# Reading a Basic Helix: A Nanobody Against a UPF0033 Domain

How does a binder hold a surface that is strongly basic in one place and greasy in another? This site poses that problem. A helix presents lysines and an arginine beside exposed hydrophobic side chains, and a neighboring strand offers its backbone and two acids. A good partner must answer charge with charge, cover the greasy patches, and avoid confusing the two.

The target is a UPF0033 domain-containing protein from Betaproteobacteria, and the binder is a nanobody. Everything here, structures and outcomes alike, was computed; nothing was measured in the laboratory.

Target sequence: MSENPIEVELDAIGQKCPMPLLSTKKALRNIEKGQILKIIATDKNAVKDLKAFCEYTDHEFIDDRSENETFIIRILKG

Starting nanobody: QVQLVESGGGLVQAGGSLRLSCAASGFIDDDDAMGWYRQAPGKEREFVAAIDGDDDSTYYADSVKGRFTISRDNAKNTVYLQMNSLKPEDTAVYYCAVIPLITRGRLSIKYYWGQGTQVTVSS

The two are predicted to dock like this:
């Protein structure tokens, strides 16, 4: 039984560039190494921006998918 | 309860400069992002600039890059927007924003907005 969730969800619905990125940076500071941050965003630029962000950090971009104009993005806290 | 007070707006000729200030009070995490949005009549509020409170990274809308500079006085929870080379298209009400992360339960974000300050750029 995990005392900390493996995956933490961030609601970024309605946020426009660059707010999904800034929200993600703050959220990553508030979770532990090894946890996964799941970002729910509606800005079409969020996937590109978060991929670029992960390239310059120790965080790992896991995957992304879209559902009904919503983008779901997962990042491993490094 | 977060309160934001903008100042520094006014009327200026194209090519001129203005400096906006925003003082924030209330319960603010010192690594919260702060920024500026603007709204012209009949248009949606749009992003202008932001500064991350943690690492001071700055972000700008493409339309203002190279002309506007955001900065922050961390000791006073005050953010500034230096606006140079102003154009008539910069005419808008400028709003300060603070964007804290709500960490209880699911992570979420709530925007706090000021009353706005009018910037008018004449040609």
């Amino acid at each position: 039984m995990s005392e900390n969730p493996i995956e933490v969800e961030l609601d970024a619905i309605g946020q426009k560039c660059p707010m999904p990125l800034l929200s993600t940076k703050k959220a990553l500071r508030n979770i532990e190494k090894g946890q996964i941050l799941k970002i729910i965003a509606t800005d079409k630029n969020a996937v590109k921006d978060l991929k670029a962000f992960c390239e310059y950090t120790d965080h790992e971009f896991i995957d992304d998918r879209s559902e009904n104009e919503t983008f779901i993005i997962r990042i491993l806290k490094g | 309860q977060v309160q934001l007070v903008e100042s520094g707006g006014g009327l200026v000729q194209a090519g001129g400069s203005l400096r906006l200030s925003c003082a924030a009070s209330g319960f603010i995490d010192d690594d919260d992002a702060m920024g500026w949005y603007r709204q012209a009549p009949g248009k949606e509020r749009e992003f202008v600039a932001a500064i991350d409170g943690d690492d001071d990274s700055t972000y700008y809308a493409d339309s203002v890059k190279g002309r506007f500079t955001i900065s922050r006085d961390n000791a006073k929870n005050t953010v500034y927007l230096q606006m140079n080379s102003l154009k008539p298209e910069d005419t808008a009400v400028y709003y300060c924003a603070v964007i804290p992360l709500i960490t209880r339960g699911r992570l979420s974000i709530k925007y706090y907005w000021g009353q706005g300050t009018q910037v008018t750029v004449s040609s």

In the starting model, the binder's Asp29, Asp31 and Asp32 in CDR1, with Asp52, Asp54 and Asp55 in CDR2, formed salt bridges with the target's Lys25, Lys26 and Arg29. In CDR3, Arg106 paired with the target's Glu9 and Asp11, while Leu107 met the same strand through its backbone. Ile99, Leu101, Ile109 and Tyr111 added side-chain contacts. Every replacement below is in the binder, and the starting design was the first running best.

## 1. Asp31Gly + Asp55Gly + Leu101Phe

This variant changed CDR1, CDR2 and CDR3 together. Incorporating Asp31Gly + Asp55Gly + Leu101Phe was predicted to reduce affinity, so the starting design stayed in place. Asp31 had bridged the target's Lys26 and Arg29, Asp55 had bridged Lys25, and Leu101 had rested on Lys26 and Asn30. The variant's pose was too uncertain to read new contacts. Glycine has no charge to offer a basic helix, which may have contributed.

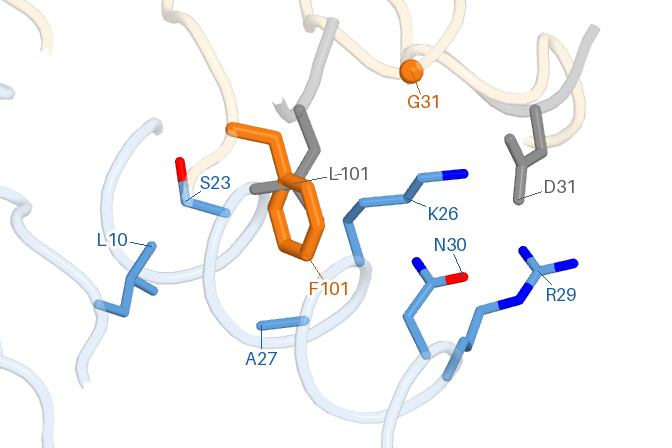
Close-up of Leu101Phe and Asp31Gly, old side chains gray, new ones orange, and the target's Leu10, Ser23, Lys26, Ala27, Arg29 and Asn30 blue. Dashes in these pictures mark polar contacts in a single prediction; the text counts only contacts that most of the models share.

## 2. Asp52Gln + Thr103His + Tyr111Trp

One replacement fell in CDR2 and two in CDR3. Asp52Gln + Thr103His + Tyr111Trp versus the running best: predicted weaker, and not carried forward. Asp52 had bridged the target's Lys25 and Arg29 while touching Leu22; Tyr111 had covered Met19, and Thr103 was only near Asn30. No reliable pose came back. Glutamine is polar but neutral, so losing the acid's charge is a plausible part of the cost.

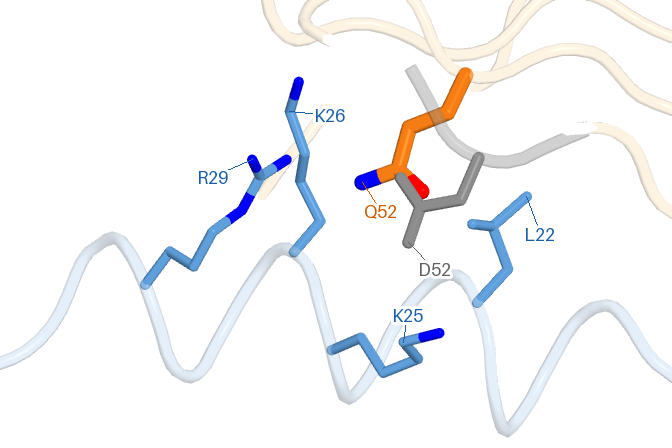
Close-up of Asp52Gln, with the target's Leu22, Lys25, Lys26 and Arg29.

## 3. Ala33Val + Leu101Thr + Ile109Val

Here CDR1 gained a slightly larger side chain, and two CDR3 side chains shrank. For this variant, predicted affinity relative to the running best fell, and the starting design was kept. Leu101 had lain against the target's Lys26 and Asn30, and Ile109 against Ser23, with Ala33 just grazing Leu22. The new arrangement could not be modelled with confidence. Smaller side chains at 101 and 109 may simply have covered less surface.

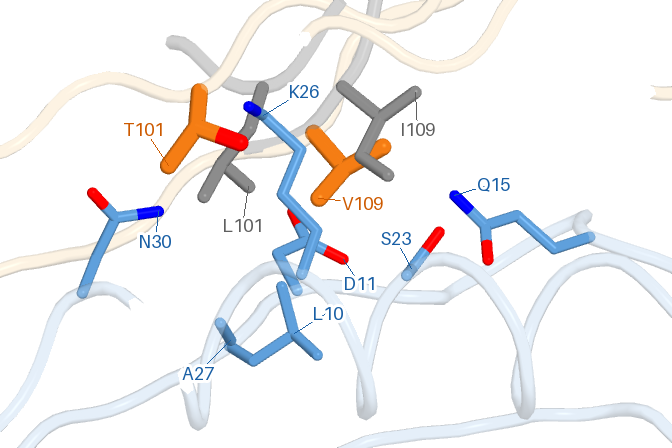
Close-up of Ile109Val and Leu101Thr, with the target's Leu10, Asp11, Gln15, Ser23, Lys26, Ala27 and Asn30.

## 4. Asp32Gly + Thr103Ser + Tyr111Lys

This variant changed one CDR1 acid and two CDR3 positions. According to the prediction, it bound the target worse than the running best, which again stood. Asp32 had bridged the target's Lys26, Tyr111 had covered Met19, and Thr103 had made only marginal contact with Asn30. The resulting pose was not dependable. Removing an acid and adding a lysine both make the binder more positive, a poor match for a basic helix.

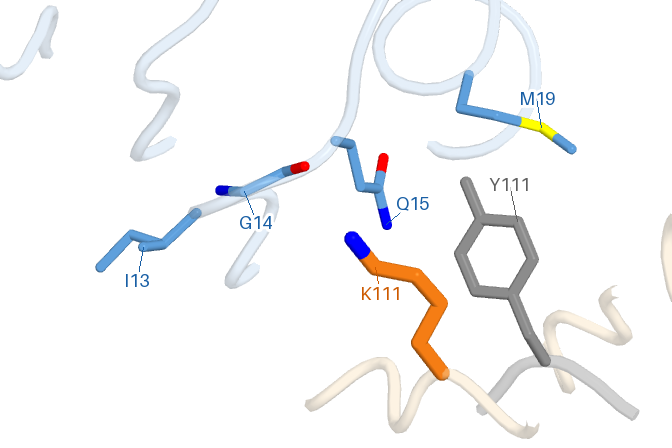
Close-up of Tyr111Lys, with the target's Ile13, Gly14, Gln15 and Met19.

## 5. Asp54Gly + Pro100Thr + Ile109Leu

The replacements were one in CDR2 and two in CDR3. Incorporating Asp54Gly + Pro100Thr + Ile109Leu was predicted to boost affinity by a large margin, and all three were carried forward. Gly54 gave up a salt bridge with the target's Arg29, though Asp31 now packed against that arginine. Thr100 came only marginally close to Lys26. Leu109 kept Ser23 and added Gln15 and Met19; its reshaped greasy side chain may have suited that patch better, but the trio cannot be separated.

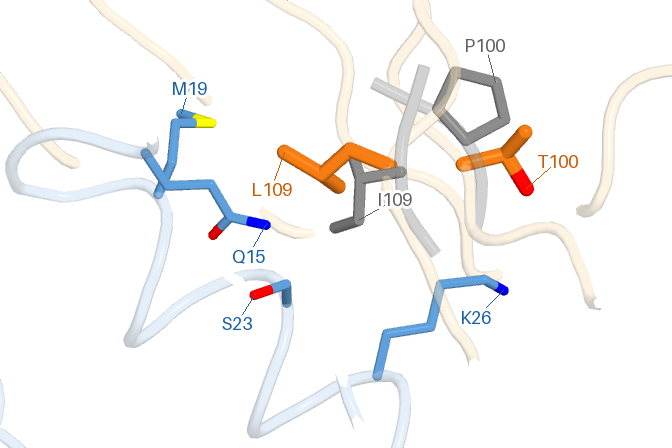
Close-up of Ile109Leu and Pro100Thr, with the target's Gln15, Met19, Ser23 and Lys26.

## 6. Gly54Ser + Ser57Thr + Arg106Tyr

Two CDR2 positions and one in CDR3 changed. Gly54Ser + Ser57Thr + Arg106Tyr versus the running best: predicted far weaker, and set aside. Ser54 gained a hydrogen bond to the target's Arg29, but Thr57 lost the one Ser57 had made to Lys25. Arg106 had bridged Glu9 and lain against Asp11; Tyr106 held neither. Leu107 also lost its backbone bond with Glu9. Tyrosine cannot replace arginine's positive charge beside those acids, a likely contributor.

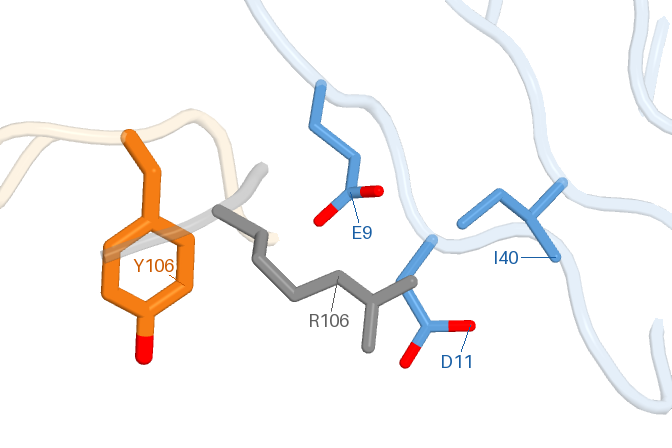
Close-up of Arg106Tyr, with the target's Glu9, Asp11 and Ile40.

## 7. Asp29Ser + Ile99Leu + Ser108Ile

CDR1 changed once and CDR3 twice. For this variant, predicted affinity relative to the running best fell sharply, so nothing was adopted. Asp29's salt bridge with the target's Lys26 shrank to marginal contact at Ser29. Leu99 kept Met19 and added Ser23, while Ile108 lost a slight approach to Leu10 and Asp11. Nearby, Arg106 lost its packing on Glu9 and Asp11. Serine's lack of charge opposite Lys26 offers a partial explanation.

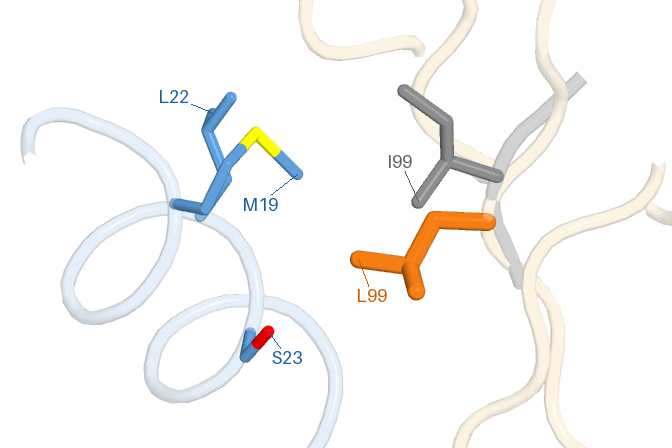
Close-up of Ile99Leu, with the target's Met19, Leu22 and Ser23.

## 8. Asp29Leu + Ser57Leu + Thr100Leu

Leucine went into all three CDRs. According to the prediction, this variant bound the target far worse than the running best, which was retained. Leu29 barely met the target's Lys26 where Asp29 had bridged it, and Leu57 lost Ser57's hydrogen bond to Lys25. Leu100 made no lasting contact. Arg106 again lost its packing on Glu9 and Asp11. Leucine can neither pair with a lysine's charge nor hydrogen-bond through its side chain, which fits the losses at 29 and 57.

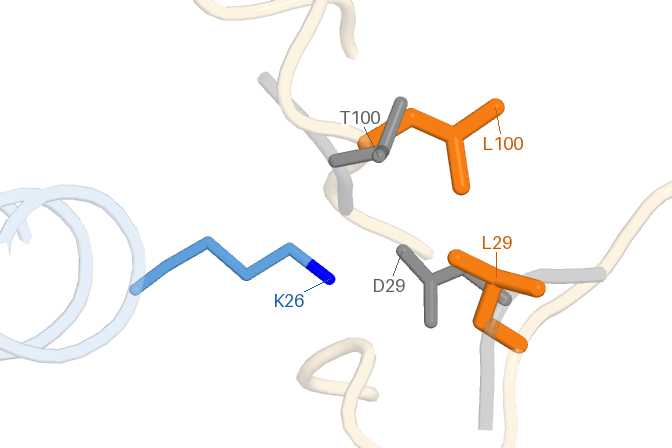
Close-up of Asp29Leu and Thr100Leu, with the target's Lys26.

## 9. Asp29Phe + Asp31Thr + Asp52Tyr

Two acids in CDR1 and one in CDR2 were replaced. Incorporating Asp29Phe + Asp31Thr + Asp52Tyr was predicted to reduce affinity greatly, and the running best was unchanged. Together those acids had bridged the target's Lys25, Lys26 and Arg29. The model did not settle on a pose worth interpreting. Still, three neutral side chains in place of three acids would be expected to leave much of the helix's positive charge unanswered.

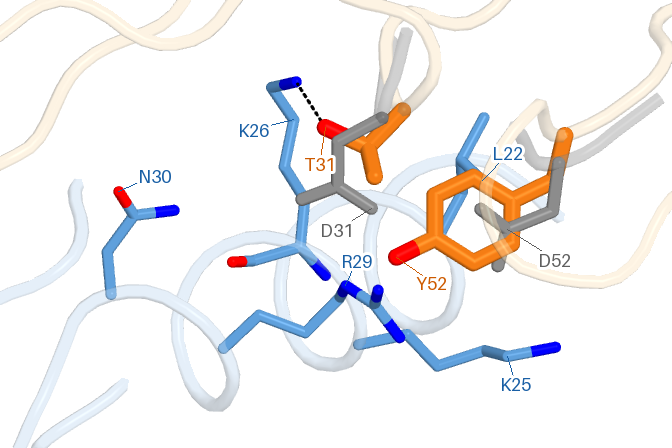
Close-up of Asp52Tyr and Asp31Thr, with the target's Leu22, Lys25, Lys26, Arg29 and Asn30.

## 10. Tyr59Gln + Ile99Gln + Ser108Tyr

This variant touched CDR2 once and CDR3 twice. Tyr59Gln + Ile99Gln + Ser108Tyr versus the running best: predicted far weaker, and dropped. Tyr59 had covered the target's Pro18, Leu21 and Leu22 and hydrogen-bonded to Lys25; Gln59 kept only Pro18. Gln99 exchanged Ile99's packing on Met19 for a hydrogen bond to Ser23. Tyr108 still made only fringe contact. Polar glutamines probably suited these greasy surfaces poorly.

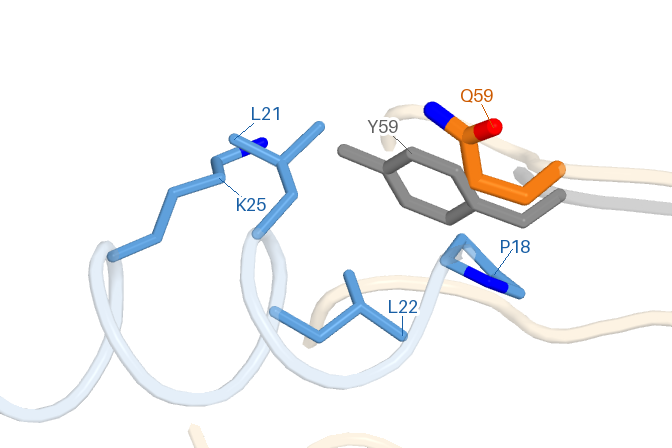
Close-up of Tyr59Gln, with the target's Pro18, Leu21, Leu22 and Lys25.

## 11. Tyr59Trp + Leu107Trp + Leu109Glu

Two bulky aromatics and an acid entered CDR2 and CDR3. For this variant, predicted affinity relative to the running best fell, and it was not kept. Trp59 held Tyr59's greasy contacts but lost the hydrogen bond to the target's Lys25. Trp107 preserved the backbone pairing and reached Asn30 and Ile31 as well. Glu109 kept its neighbors and gained a hydrogen bond to Ser23. Contacts alone do not explain the drop, though a charged side chain against Met19 may be unfavorable.

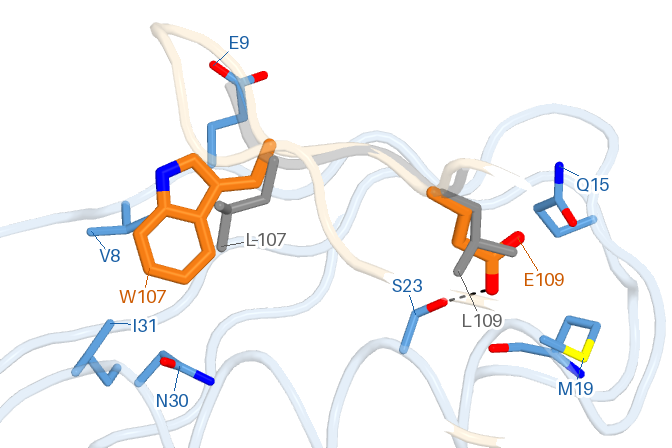
Close-up of Leu107Trp and Leu109Glu, with the target's Val8, Glu9, Gln15, Met19, Ser23, Asn30 and Ile31.

## 12. Asp52Tyr + Tyr59Trp + Leu101Val

Two replacements fell in CDR2 and one in CDR3. According to the prediction, this variant bound the target far worse than the running best, so that design remained. Asp52 had bridged the target's Lys25 and Arg29, Tyr59 had bonded to Lys25 and covered Leu21, and Leu101 had lain on Lys26 and Ala27. Their replacements could not be placed confidently. Tyrosine's missing negative charge at 52 is one reasonable suspect among three changes.

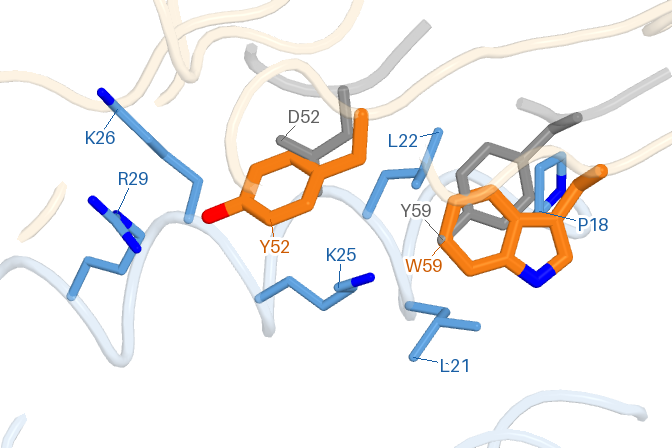
Close-up of Tyr59Trp and Asp52Tyr, with the target's Pro18, Leu21, Leu22, Lys25, Lys26 and Arg29.

## 13. Asp55Ser + Ile99Val + Arg106Asn

One CDR2 and two CDR3 positions changed. Incorporating Asp55Ser + Ile99Val + Arg106Asn was predicted to reduce affinity strongly, and none was carried forward. Ser55 replaced a salt bridge to the target's Lys25 with a hydrogen bond, and Val99 still touched Met19. Asn106 lost Arg106's contacts with Glu9 and Asp11, and Leu107 lost its backbone bond with Glu9. Asparagine is shorter and uncharged, so it probably could not stand in for arginine.

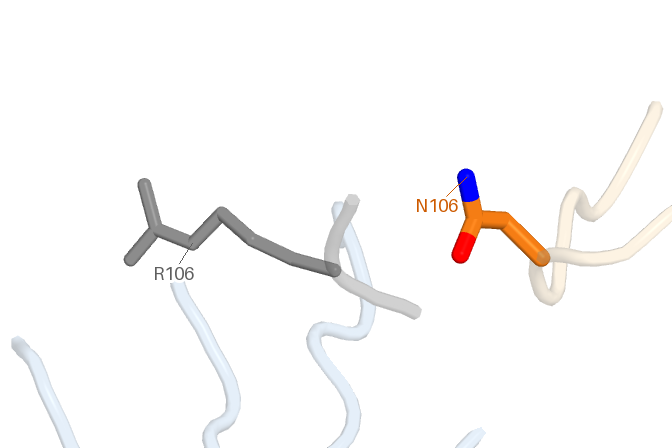
Close-up of Arg106Asn, the old binder laid onto the new pose, with no target residue close enough to be drawn.

## 14. Asp32Asn + Asp52Arg + Leu109Lys

These replacements spanned all three CDRs. Asp32Asn + Asp52Arg + Leu109Lys versus the running best: predicted far weaker, and rejected. Asp32 had bridged the target's Lys26; Asp52 had bridged Lys25 and Arg29; Leu109 had covered Gln15, Met19 and Ser23. The variant's own contacts were too uncertain to describe. Putting arginine where an acid had faced basic residues would be expected to cause repulsion.

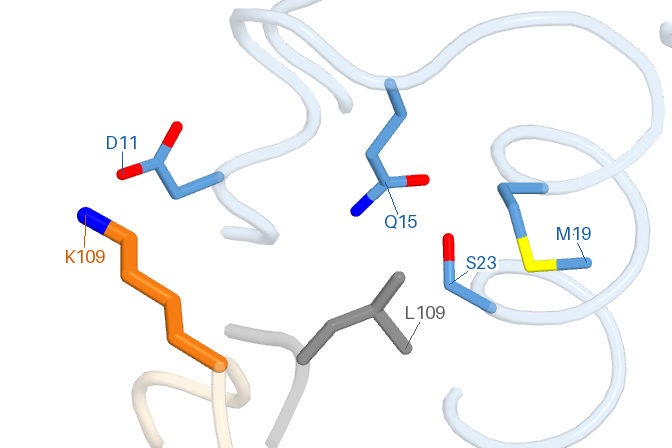
Close-up of Leu109Lys, the variant laid onto the earlier design's pose, with the target's Asp11, Gln15, Met19 and Ser23.

## 15. Thr103Arg + Leu107Tyr + Tyr111Phe

All three replacements were in CDR3. For this variant, predicted affinity relative to the running best rose clearly, and the three joined the running best. Arg103 only skirted the target's Pro5 and Val8. Tyr107 kept Leu107's contacts with Val8, Leu10 and Ala27 and its backbone pairing with Glu9 and Asp11. Phe111 packed on Met19, which Tyr111 had scarcely met. Phenylalanine's less polar ring may favor that contact, although the gain belongs to the set.

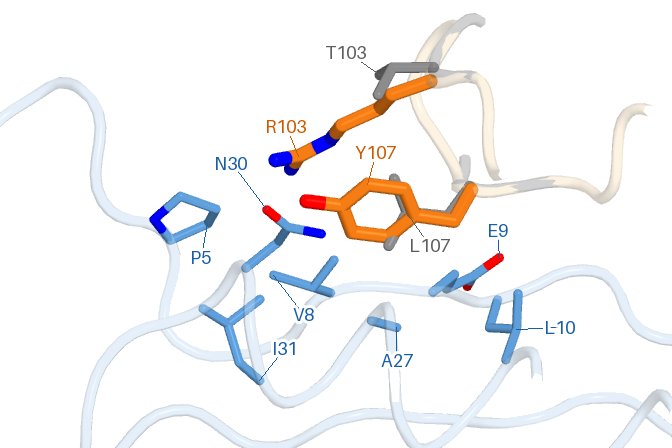
Close-up of Leu107Tyr and Thr103Arg, with the target's Pro5, Val8, Glu9, Leu10, Ala27, Asn30 and Ile31.

## 16. Asp29Asn + Asp31Trp + Leu109Asp

Two CDR1 acids and one CDR3 leucine were replaced. According to the prediction, this variant bound the target far worse than the running best and was not adopted. Asn29 and Trp31 lost all lasting contact, including the salt bridges to the target's Lys26 and Arg29. Asp109 exchanged packing on Gln15 and Met19 for a hydrogen bond to Ser23. Losing two negative charges opposite the basic helix likely hurt.

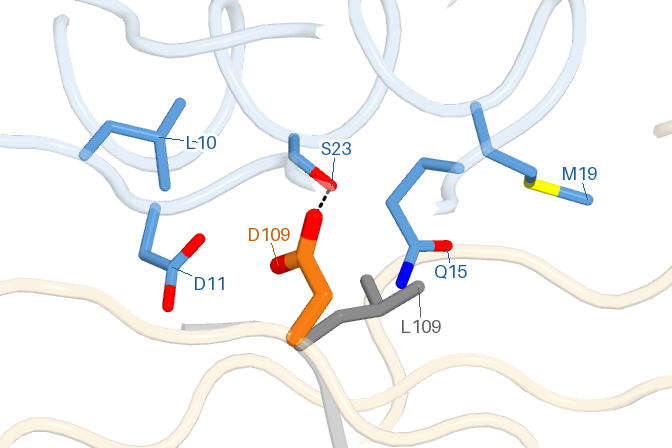
Close-up of Leu109Asp, with the target's Leu10, Asp11, Gln15, Met19 and Ser23.

## The overall best

The best design was the one reached with Thr103Arg + Leu107Tyr + Tyr111Phe, on top of Asp54Gly + Pro100Thr + Ile109Leu. It was predicted to bind far better than the start.

Best nanobody: QVQLVESGGGLVQAGGSLRLSCAASGFIDDDDAMGWYRQAPGKEREFVAAIDGGDDSTYYADSVKGRFTISRDNAKNTVYLQMNSLKPEDTAVYYCAVITLIRRGRYSLKFYWGQGTQVTVSS

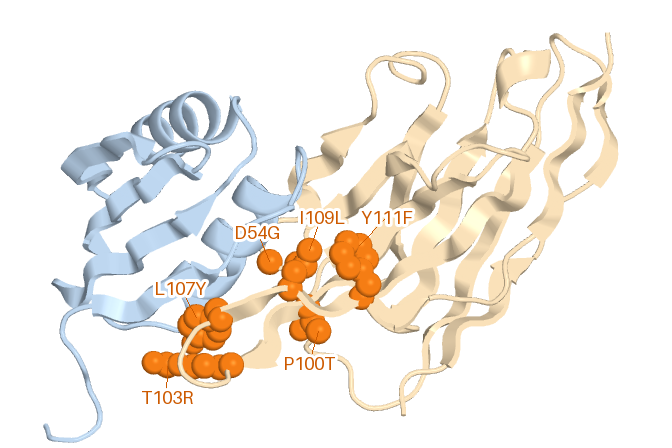
The whole final complex, target pale blue and binder pale orange, with side chains that differ from the start as orange spheres.

## What this target wants from a binder

The predictions favor acids at 29, 31, 32, 52 and 55, facing the target's Lys25, Lys26 and Arg29. Every variant that replaced one of them ranked lower, always alongside other changes. Position 54 is the caution: its acid gave way to glycine within a strongly improved set, so not every possible salt bridge is needed.

Arginine is favored at 106, beside the target's Glu9 and Asp11; tyrosine and asparagine both lost those contacts. At 107, the backbone pairing with the strand persisted with leucine, tyrosine or tryptophan, but only tyrosine arrived in an improved set.

For the greasy surface, the predictions favor tyrosine at 59, leucine at 101 and 109, and phenylalanine at 111. Isoleucine at 99 is also a sensible choice to keep, though leucine and valine still reached Met19, so their poor results may owe more to their companions. Charged side chains at 109 are best avoided, as are basic ones facing the helix. Because every trial combined three replacements, these are leads to test one at a time, not settled rules.